# Editing a nanobody against a Sphingopyxis homeodomain protein

The target is a homeodomain phBC6A51-type domain-containing protein from Sphingopyxis witflariensis, or possibly one domain of it. Its site is built from helices and loops.

Target sequence: MPTLIAKERDMILRDRDGTKQDVLSNQERMLRLAERDHGLTAKVIAAETGIPVPTIQSWRRSPPVAMALADFVLVCRVIPDSLTSLCTEPSGKHVGTNGPEEGDLDAVASHAGDFAHEYQKARHPASPGGVAIVPQEAAKLHEIRGGLVAVARRAA

Starting nanobody (VHH): QVQLQESGGGVVGPGGSLRLACAFSGRTFSKYDMAWFRQTPGEERDFVAAIFGRQGVESYGDFVEGRFTITRDNAKNTVNLQMNFLKPEDTADYYCAAGGAFRGKGEWEYWGQGTQVTVSS

Co-folded model of the target and the binder:
Amino acid sequence: MPTLIAKERDMILRDRDGTKQDVLSNQERMLRLAERDHGLTAKVIAAETGIPVPTIQSWRRSPPVAMALADFVLVCRVIPDSLTSLCTEPSGKHVGTNGPEEGDLDAVASHAGDFAHEYQKARHPASPGGVAIVPQEAAKLHEIRGGLVAVARRAA
Amino acid sequence: QVQLQESGGGVVGPGGSLRLACAFSGRTFSKYDMAWFRQTPGEERDFVAAIFGRQGVESYGDFVEGRFTITRDNAKNTVNLQMNFLKPEDTADYYCAAGGAFRGKGEWEYWGQGTQVTVSS
């Protein structure tokens, strides 16, 4: 029978390997969505960061090359926080962009005001669909809500 | 404010060519990044091509495989997409987009209504 110590060591090693596989999968997802939704291809990322194109392409290979930490920091300057957060998700943490303290409070107030305003417009009887929220209105509200959540997390 | 209008879509046989144009209405066209995206029903939008900044850095989705060329004409406030060697899988609605004049590459703020491209056998 394996000892309790040997069993705990095996669990720790599998946990590390599992985390690595999750991060490798999520780095591929980050790069795929950055290209698909934002046009941020390896060529564009290289131009903005100085990282060679072949290095960036290797992060999506099969098998993928793990992104070095310094390269991830450079990538965070280019790829949106919602996508770079995929790589930190296994830790339960997200990537946020620092801002001025006063600017953070103003940003929260501005986004909250935008949401309230757009919601009232969508609920107005004279709007498309009357008091019902139509798809275009819902999409706008979801966009504003996303921005509000992002700035609120930074201000916390 | 900024408005985008696509044109040039249509029906073409496999191996054919089309040239899409996007007319930009608004101030300071030369400050905007310009892009083309495409979408088939029930799928997410997919990046086709972009031209970033005044330096004119061009970027293409992998599926383009050298078949498309993006160009911009700052005198006419247009961006064009020359599409050659078209395949049935290129069939989609094609959208022009304009992005952040000041920062945030890949942040597409304005979108056109789209133009349909159909490649039929």

Numbering is sequential along each chain. All structures and binding outcomes here come from computation, not measurement.

At the start, the binder's framework residues Phe37 and Phe47 rest on the target's stretch from Glu35 to Gly39. Its CDR2 loop covers target Gly39, Thr41, Lys43 and Val44, while CDR3 reaches target His38 and Glu48. Each step edits the parent, the best design so far.

## 1. S59R

After S59R, how well does this nanobody bind? Less well than before, the prediction suggests. In CDR2, Ser59 hydrogen-bonds to target Thr41 and the backbone of Gly39. With arginine, no reliable pose emerges. Its long side chain probably cannot replace a small hydroxyl so close to the target's loop.

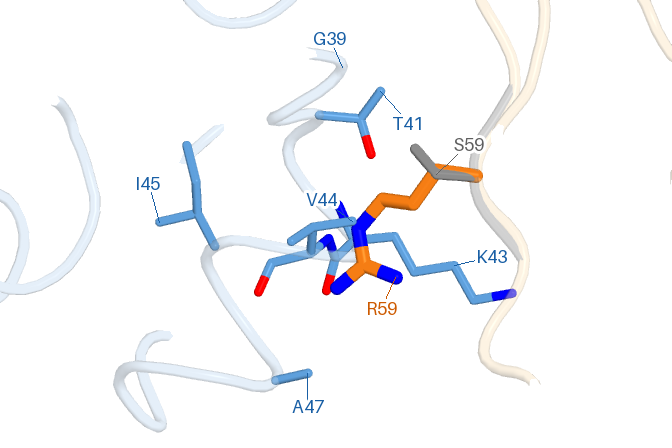
S59R on the parent's pose near target Gly39, Thr41 and Lys43, with the old side chain gray, the new one orange and target residues blue. Only one of the repeated predictions is pictured each time, with dashes for its possible hydrogen bonds; the text goes by what most predictions agree on, which may be fewer bonds.

## 2. F52N and S59Y

How would binding shift with F52N and S59Y, both in CDR2? It is predicted to weaken. The parent's Phe52 lies against target Gly39 and Val44, and Ser59 supplies hydrogen bonds. The variant cannot be placed with confidence. Lost aromatic packing, crowding by tyrosine, or both could be responsible.

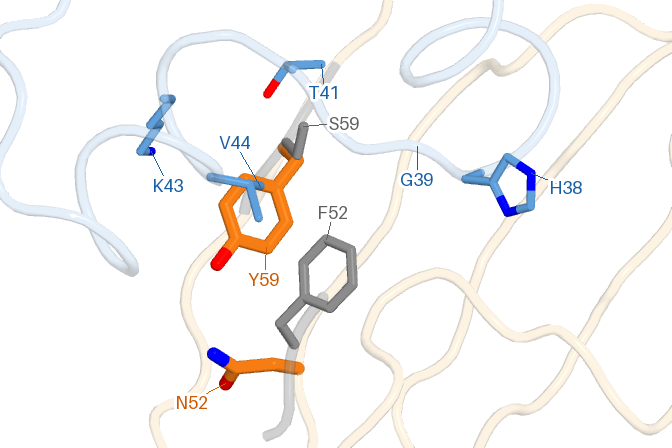
F52N and S59Y on the parent's pose, beside target Gly39, Thr41 and Val44.

## 3. F52H

Is the F52H variant worse at binding than the parent? Yes, it is modelled as worse. Phenylalanine's contact with target Gly39 and Val44 gives way to an uncertain pose. Histidine keeps a ring but is smaller and more polar, which may suit valine's methyl groups less well.

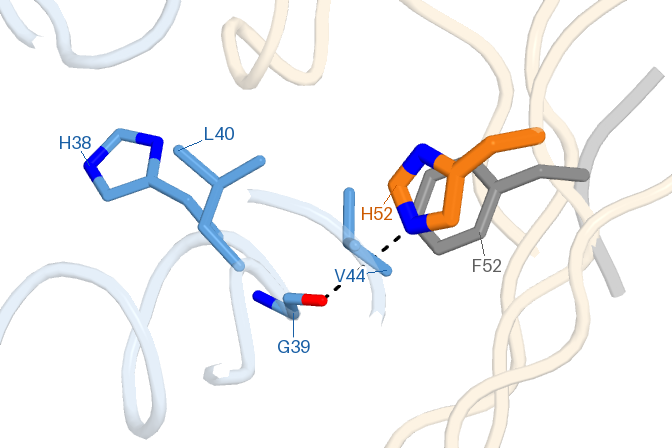
F52H beside target His38, Gly39, Leu40 and Val44.

## 4. T28S

Does the T28S variant bind less well than the parent? No, it is expected to bind about as well. Neither threonine nor serine at this CDR1 position keeps contact with the target, so the missing methyl group probably matters little. The starting design remains the parent.

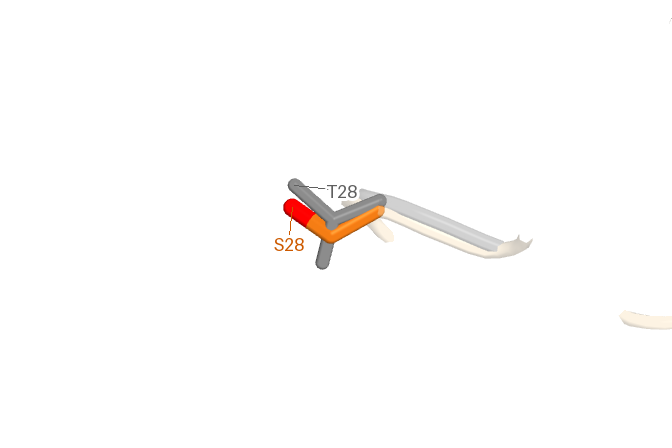
T28S, with the parent laid onto the new pose and no target residue near enough to draw.

## 5. G106H and W108V

Is the variant with G106H and W108V predicted to bind more strongly? No, it appears weaker. In the parent, both CDR3 residues hold target His38: Gly106 through a backbone hydrogen bond, and Trp108 through packing and a hydrogen bond to that residue's backbone. The variant has no dependable pose. Valine lacks tryptophan's broad ring and its hydrogen-bond donor, and histidine adds bulk, but their effects cannot be separated.

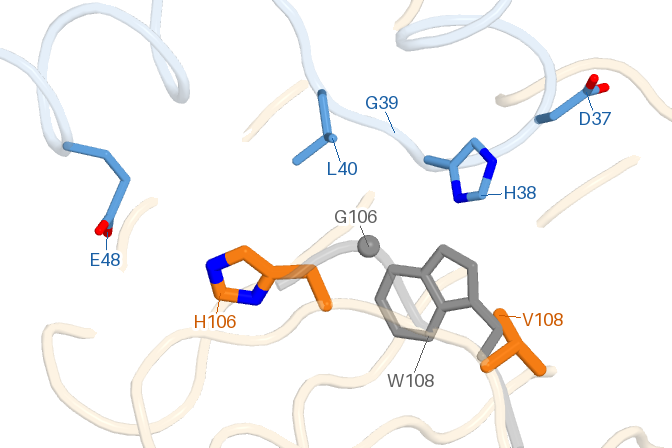
G106H and W108V on the parent's pose, near target Asp37, His38 and Leu40.

## 6. G106A

Is it fair to say that G106A outperforms the parent? Yes, its predicted binding is better, and the edit is kept. Glycine's backbone bond to target His38 disappears as the pose shifts, and Ala106 grazes target Pro80 and Asp81.

Binder Phe47 trades its packing and backbone bond with target Arg36 for contact with His38, while binder Ser59 settles against target Gly39. Binder Phe37 leaves target Asp37, and binder Asp33 approaches the similarly charged target Glu48. The gain may owe more to this reseating than to the methyl group's light contacts.

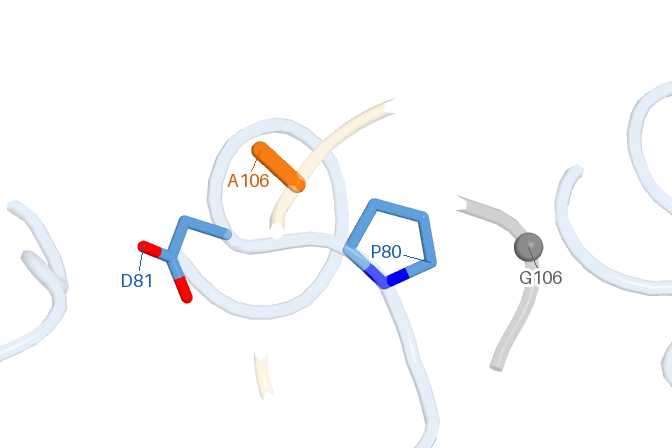
G106A near target Pro80 and Asp81, with the parent laid onto the new pose.

## 7. F52Y and K105F

After F52Y and K105F, how well does the nanobody bind? Far less well, by prediction. The parent's Phe52 now covers target Gly39, Leu40 and Val44, while its Lys105, in CDR3, only brushes target Pro80. No convincing pose is found for the variant. This step alone cannot tell the effect of the added hydroxyl from that of exchanging a charge for a ring.

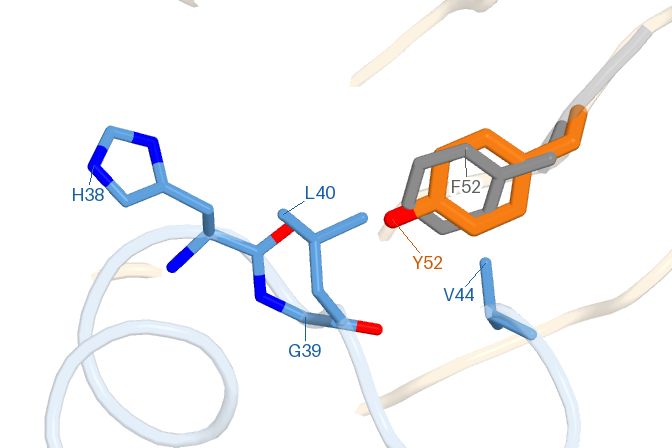
F52Y on the parent's pose, beside target His38, Gly39, Leu40 and Val44.

## 8. K31D and F52Y

How would binding shift if the binder took on K31D and F52Y? It is predicted to strengthen, and both edits carry forward. Tyr52 keeps phenylalanine's packing against target Leu40 and Val44, gives up that on Gly39, and adds a hydrogen bond to the backbone of His38. Binder Asp33 also no longer sits close to target Glu48.

Position 31, in CDR1, has no lasting contact before or after. Tyrosine is thus the likelier contributor, although the charge reversal could act indirectly.

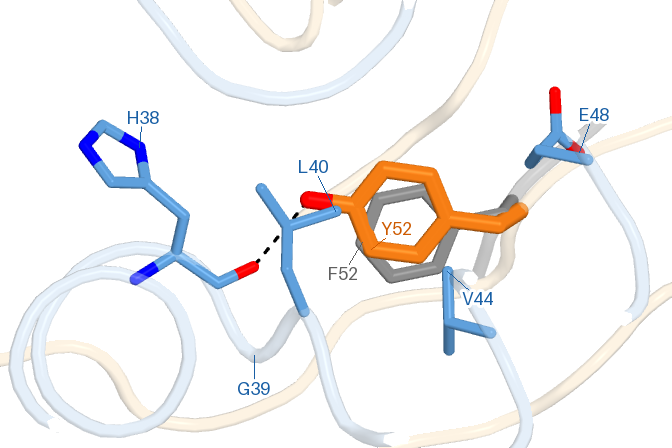
F52Y among target His38, Leu40, Val44 and Glu48.

## 9. K105F

Is K105F alone worse for binding than the parent? Yes, it is computed to be far worse. Lys105 leans on target Thr97 in this parent, whereas phenylalanine lies against target Val78. That hydrophobic contact apparently cannot make up for losing a flexible, positive side chain near acidic target residues such as Asp81. The same edit could account for the loss in step 7.

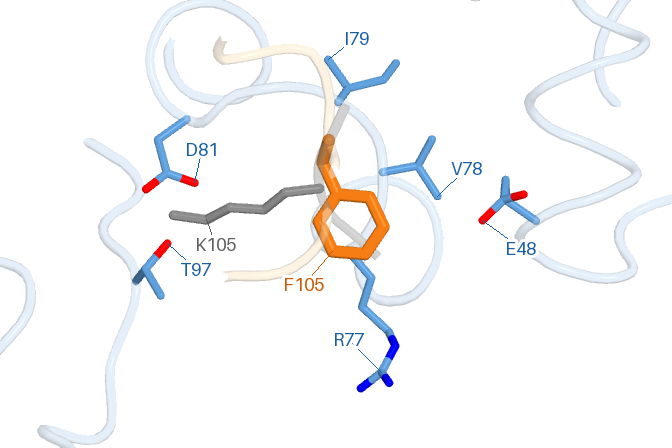
K105F with target Glu48, Val78, Asp81 and Thr97.

## 10. A50L

Does the A50L variant bind less well than the parent? Yes, much less well in the prediction. Ala50, in CDR2, just reaches target His38, and leucine leaves the pose unresolved. A light contact need not mean spare room: the larger side chain may crowd the target's loop or neighbouring binder residues.

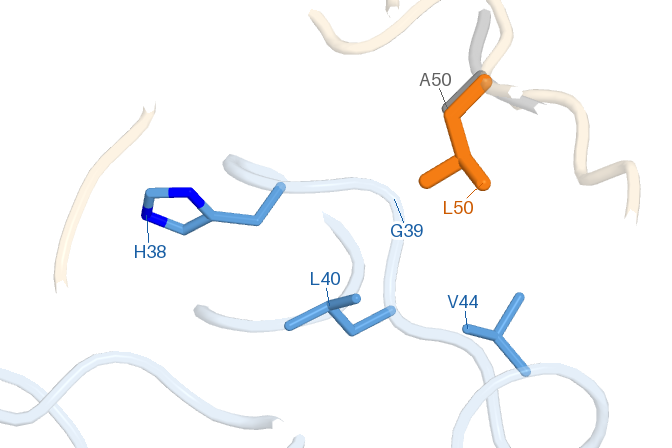
A50L near target His38, Gly39, Leu40 and Val44.

## 11. Q55G

Is the Q55G variant predicted to bind more strongly? No, it appears far weaker. Gln55 only skims target Ala47, yet the glycine variant has no reliable placement. So faint a contact does not explain the loss, though glycine may loosen CDR2.

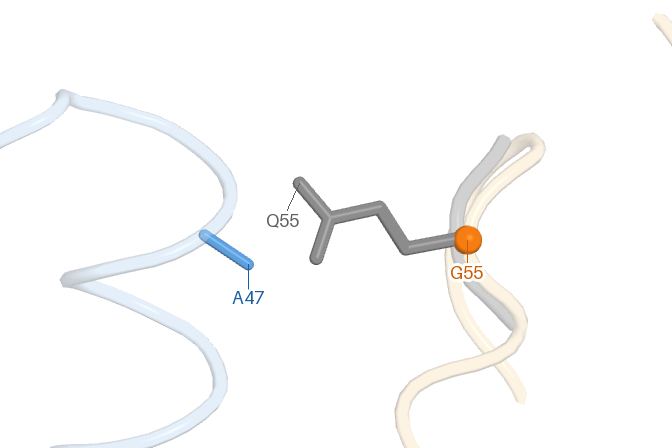
Q55G on the parent's pose, beside target Ala47.

## 12. R54P and K105F

Does the variant with R54P and K105F outperform the parent? No, its predicted binding falls far short. Arg54, in CDR2, has no stable target contact, Lys105 rests on target Thr97, and the variant's pose is uncertain. Proline might distort the loop, but K105F causes a large drop alone, so proline's share is unknown.

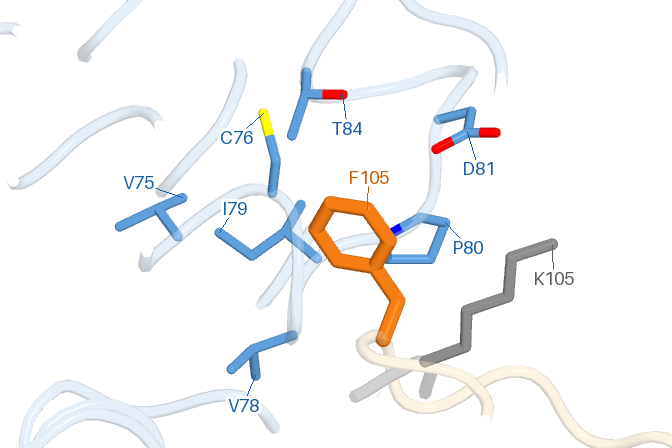
K105F on the parent's pose, near target Val78, Pro80 and Asp81.

## 13. Y52G

After Y52G, how well does the nanobody bind? It is expected to bind far less well. Glycine removes both the ring lying on target Leu40 and Val44 and the hydroxyl that bonds to the His38 backbone. No trustworthy pose remains, which suggests that Tyr52 is an anchor.

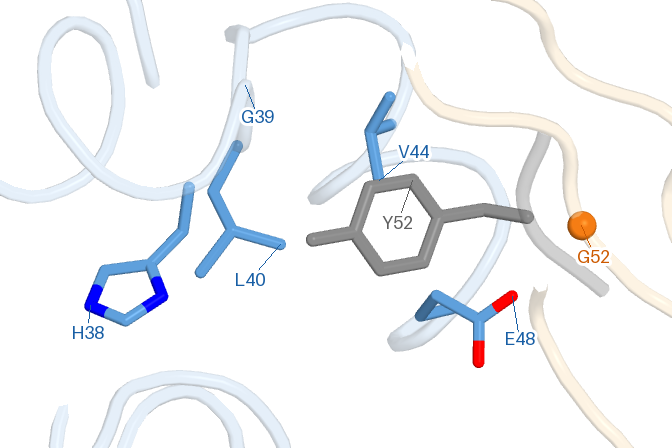
Y52G on the parent's pose, with target His38, Leu40 and Val44.

## 14. G104D

How would binding shift with G104D? It is predicted to weaken sharply. Gly104, in CDR3, lightly meets target Cys76, Arg77 and Ile79, while the aspartate variant cannot be confidently positioned. A carboxylate may be hard to accommodate there, or the loop may need glycine's backbone freedom.

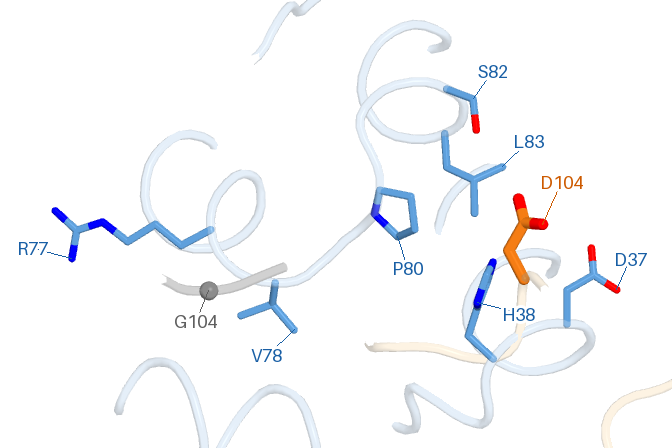
G104D on the parent's pose, near target His38, Arg77, Val78 and Pro80.

## 15. Y52H

Is the Y52H variant worse at binding than the parent? Yes, it is modelled as worse. Histidine still touches target Val44 but loses Leu40, and its hydrogen bond moves from the backbone of target His38 to that of Gly39. As in step 3, the smaller, more polar ring seems to cover this hydrophobic patch less fully.

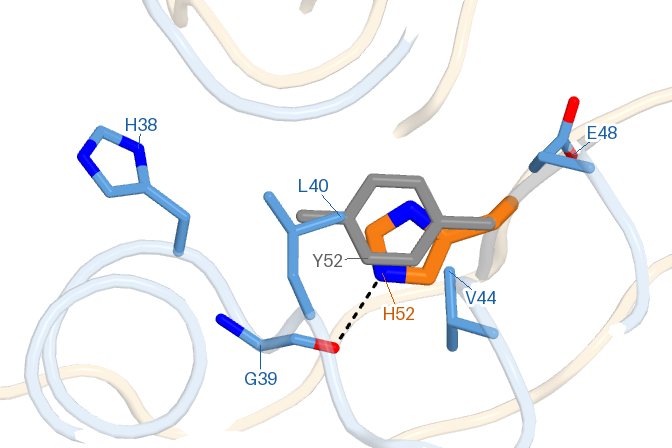
Y52H beside target His38, Gly39, Leu40 and Val44, with the parent laid onto the new pose.

## 16. V57L

Does the V57L variant bind less well than the parent? Yes, its predicted binding is far poorer. Val57, in CDR2, nestles against target Lys43 and Val44, and leucine yields no clear pose. Both side chains are hydrophobic, so length and branching probably decide the fit against this helix.

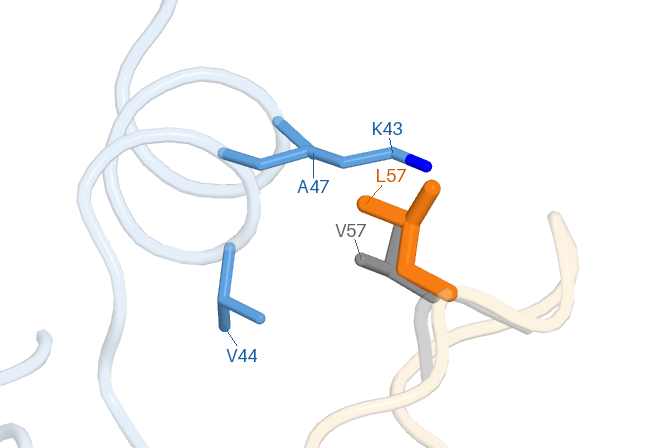
V57L beside target Lys43, Val44 and Ala47.

## 17. D33N and F102P

Is the variant with D33N and F102P predicted to bind more strongly? Yes, it appears stronger, and both edits are kept. Neither position 33 in CDR1 nor position 102 in CDR3 holds a steady target contact before or after, so direct contacts do not explain the gain. Asparagine removes a charge that once lay near target Glu48, and proline may stiffen CDR3, but neither edit is tested alone.

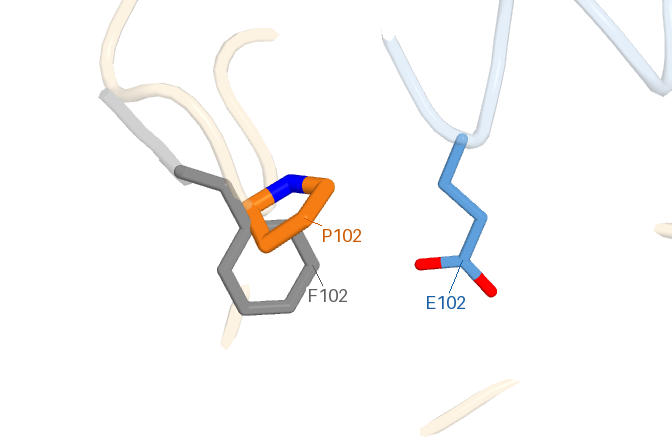
The binder's F102P and the target's Glu102, with the parent laid onto the new pose.

## What does this target want from a binder?

The best design comes from step 17 and carries K31D, D33N, F52Y, F102P and G106A. It is predicted to bind far better than the start, with moderate confidence in the modelled interface.

Final sequence: QVQLQESGGGVVGPGGSLRLACAFSGRTFSDYNMAWFRQTPGEERDFVAAIYGRQGVESYGDFVEGRFTITRDNAKNTVNLQMNFLKPEDTADYYCAAGGAPRGKAEWEYWGQGTQVTVSS

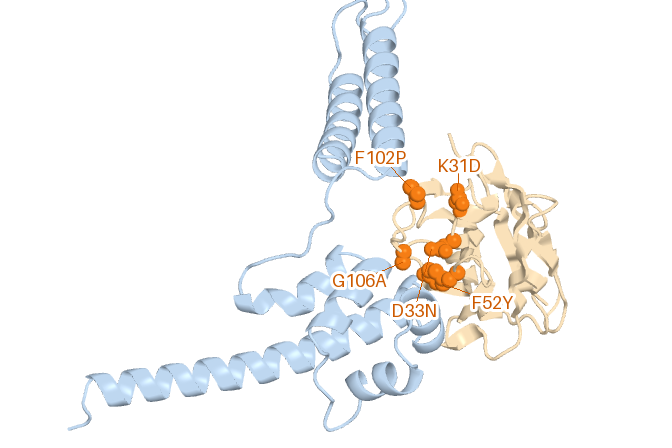
The final complex, with the target pale blue, the binder pale orange and side chains that differ from the start as orange spheres.

The predictions favor a close fit around target His38, Gly39, Leu40 and Val44. On the binder, that means a large aromatic ring at 52, with tyrosine offering both packing and a hydrogen bond to the target's backbone. It also means a compact valine at 57 against the helix and a small hydroxyl at 59 for target Gly39. The binder's aromatic Phe47 covers target Asp37 to Gly39, and its Trp108 hydrogen-bonds to target His38, though neither is edited alone.

In CDR3, the predictions favor glycine at 104, lysine at 105 and alanine at 106. In the final model, Lys105 forms a salt bridge with target Asp81, while Ala106 sits against target Leu40 and Pro80 and bonds backbone to backbone with target Val78. Binder Glu107 also rests on that proline.

The changes to avoid, by the same predictions, are longer side chains at binder positions 50, 57 and 59, smaller ones at 52, glycine at 55, aspartate at 104 and phenylalanine at 105.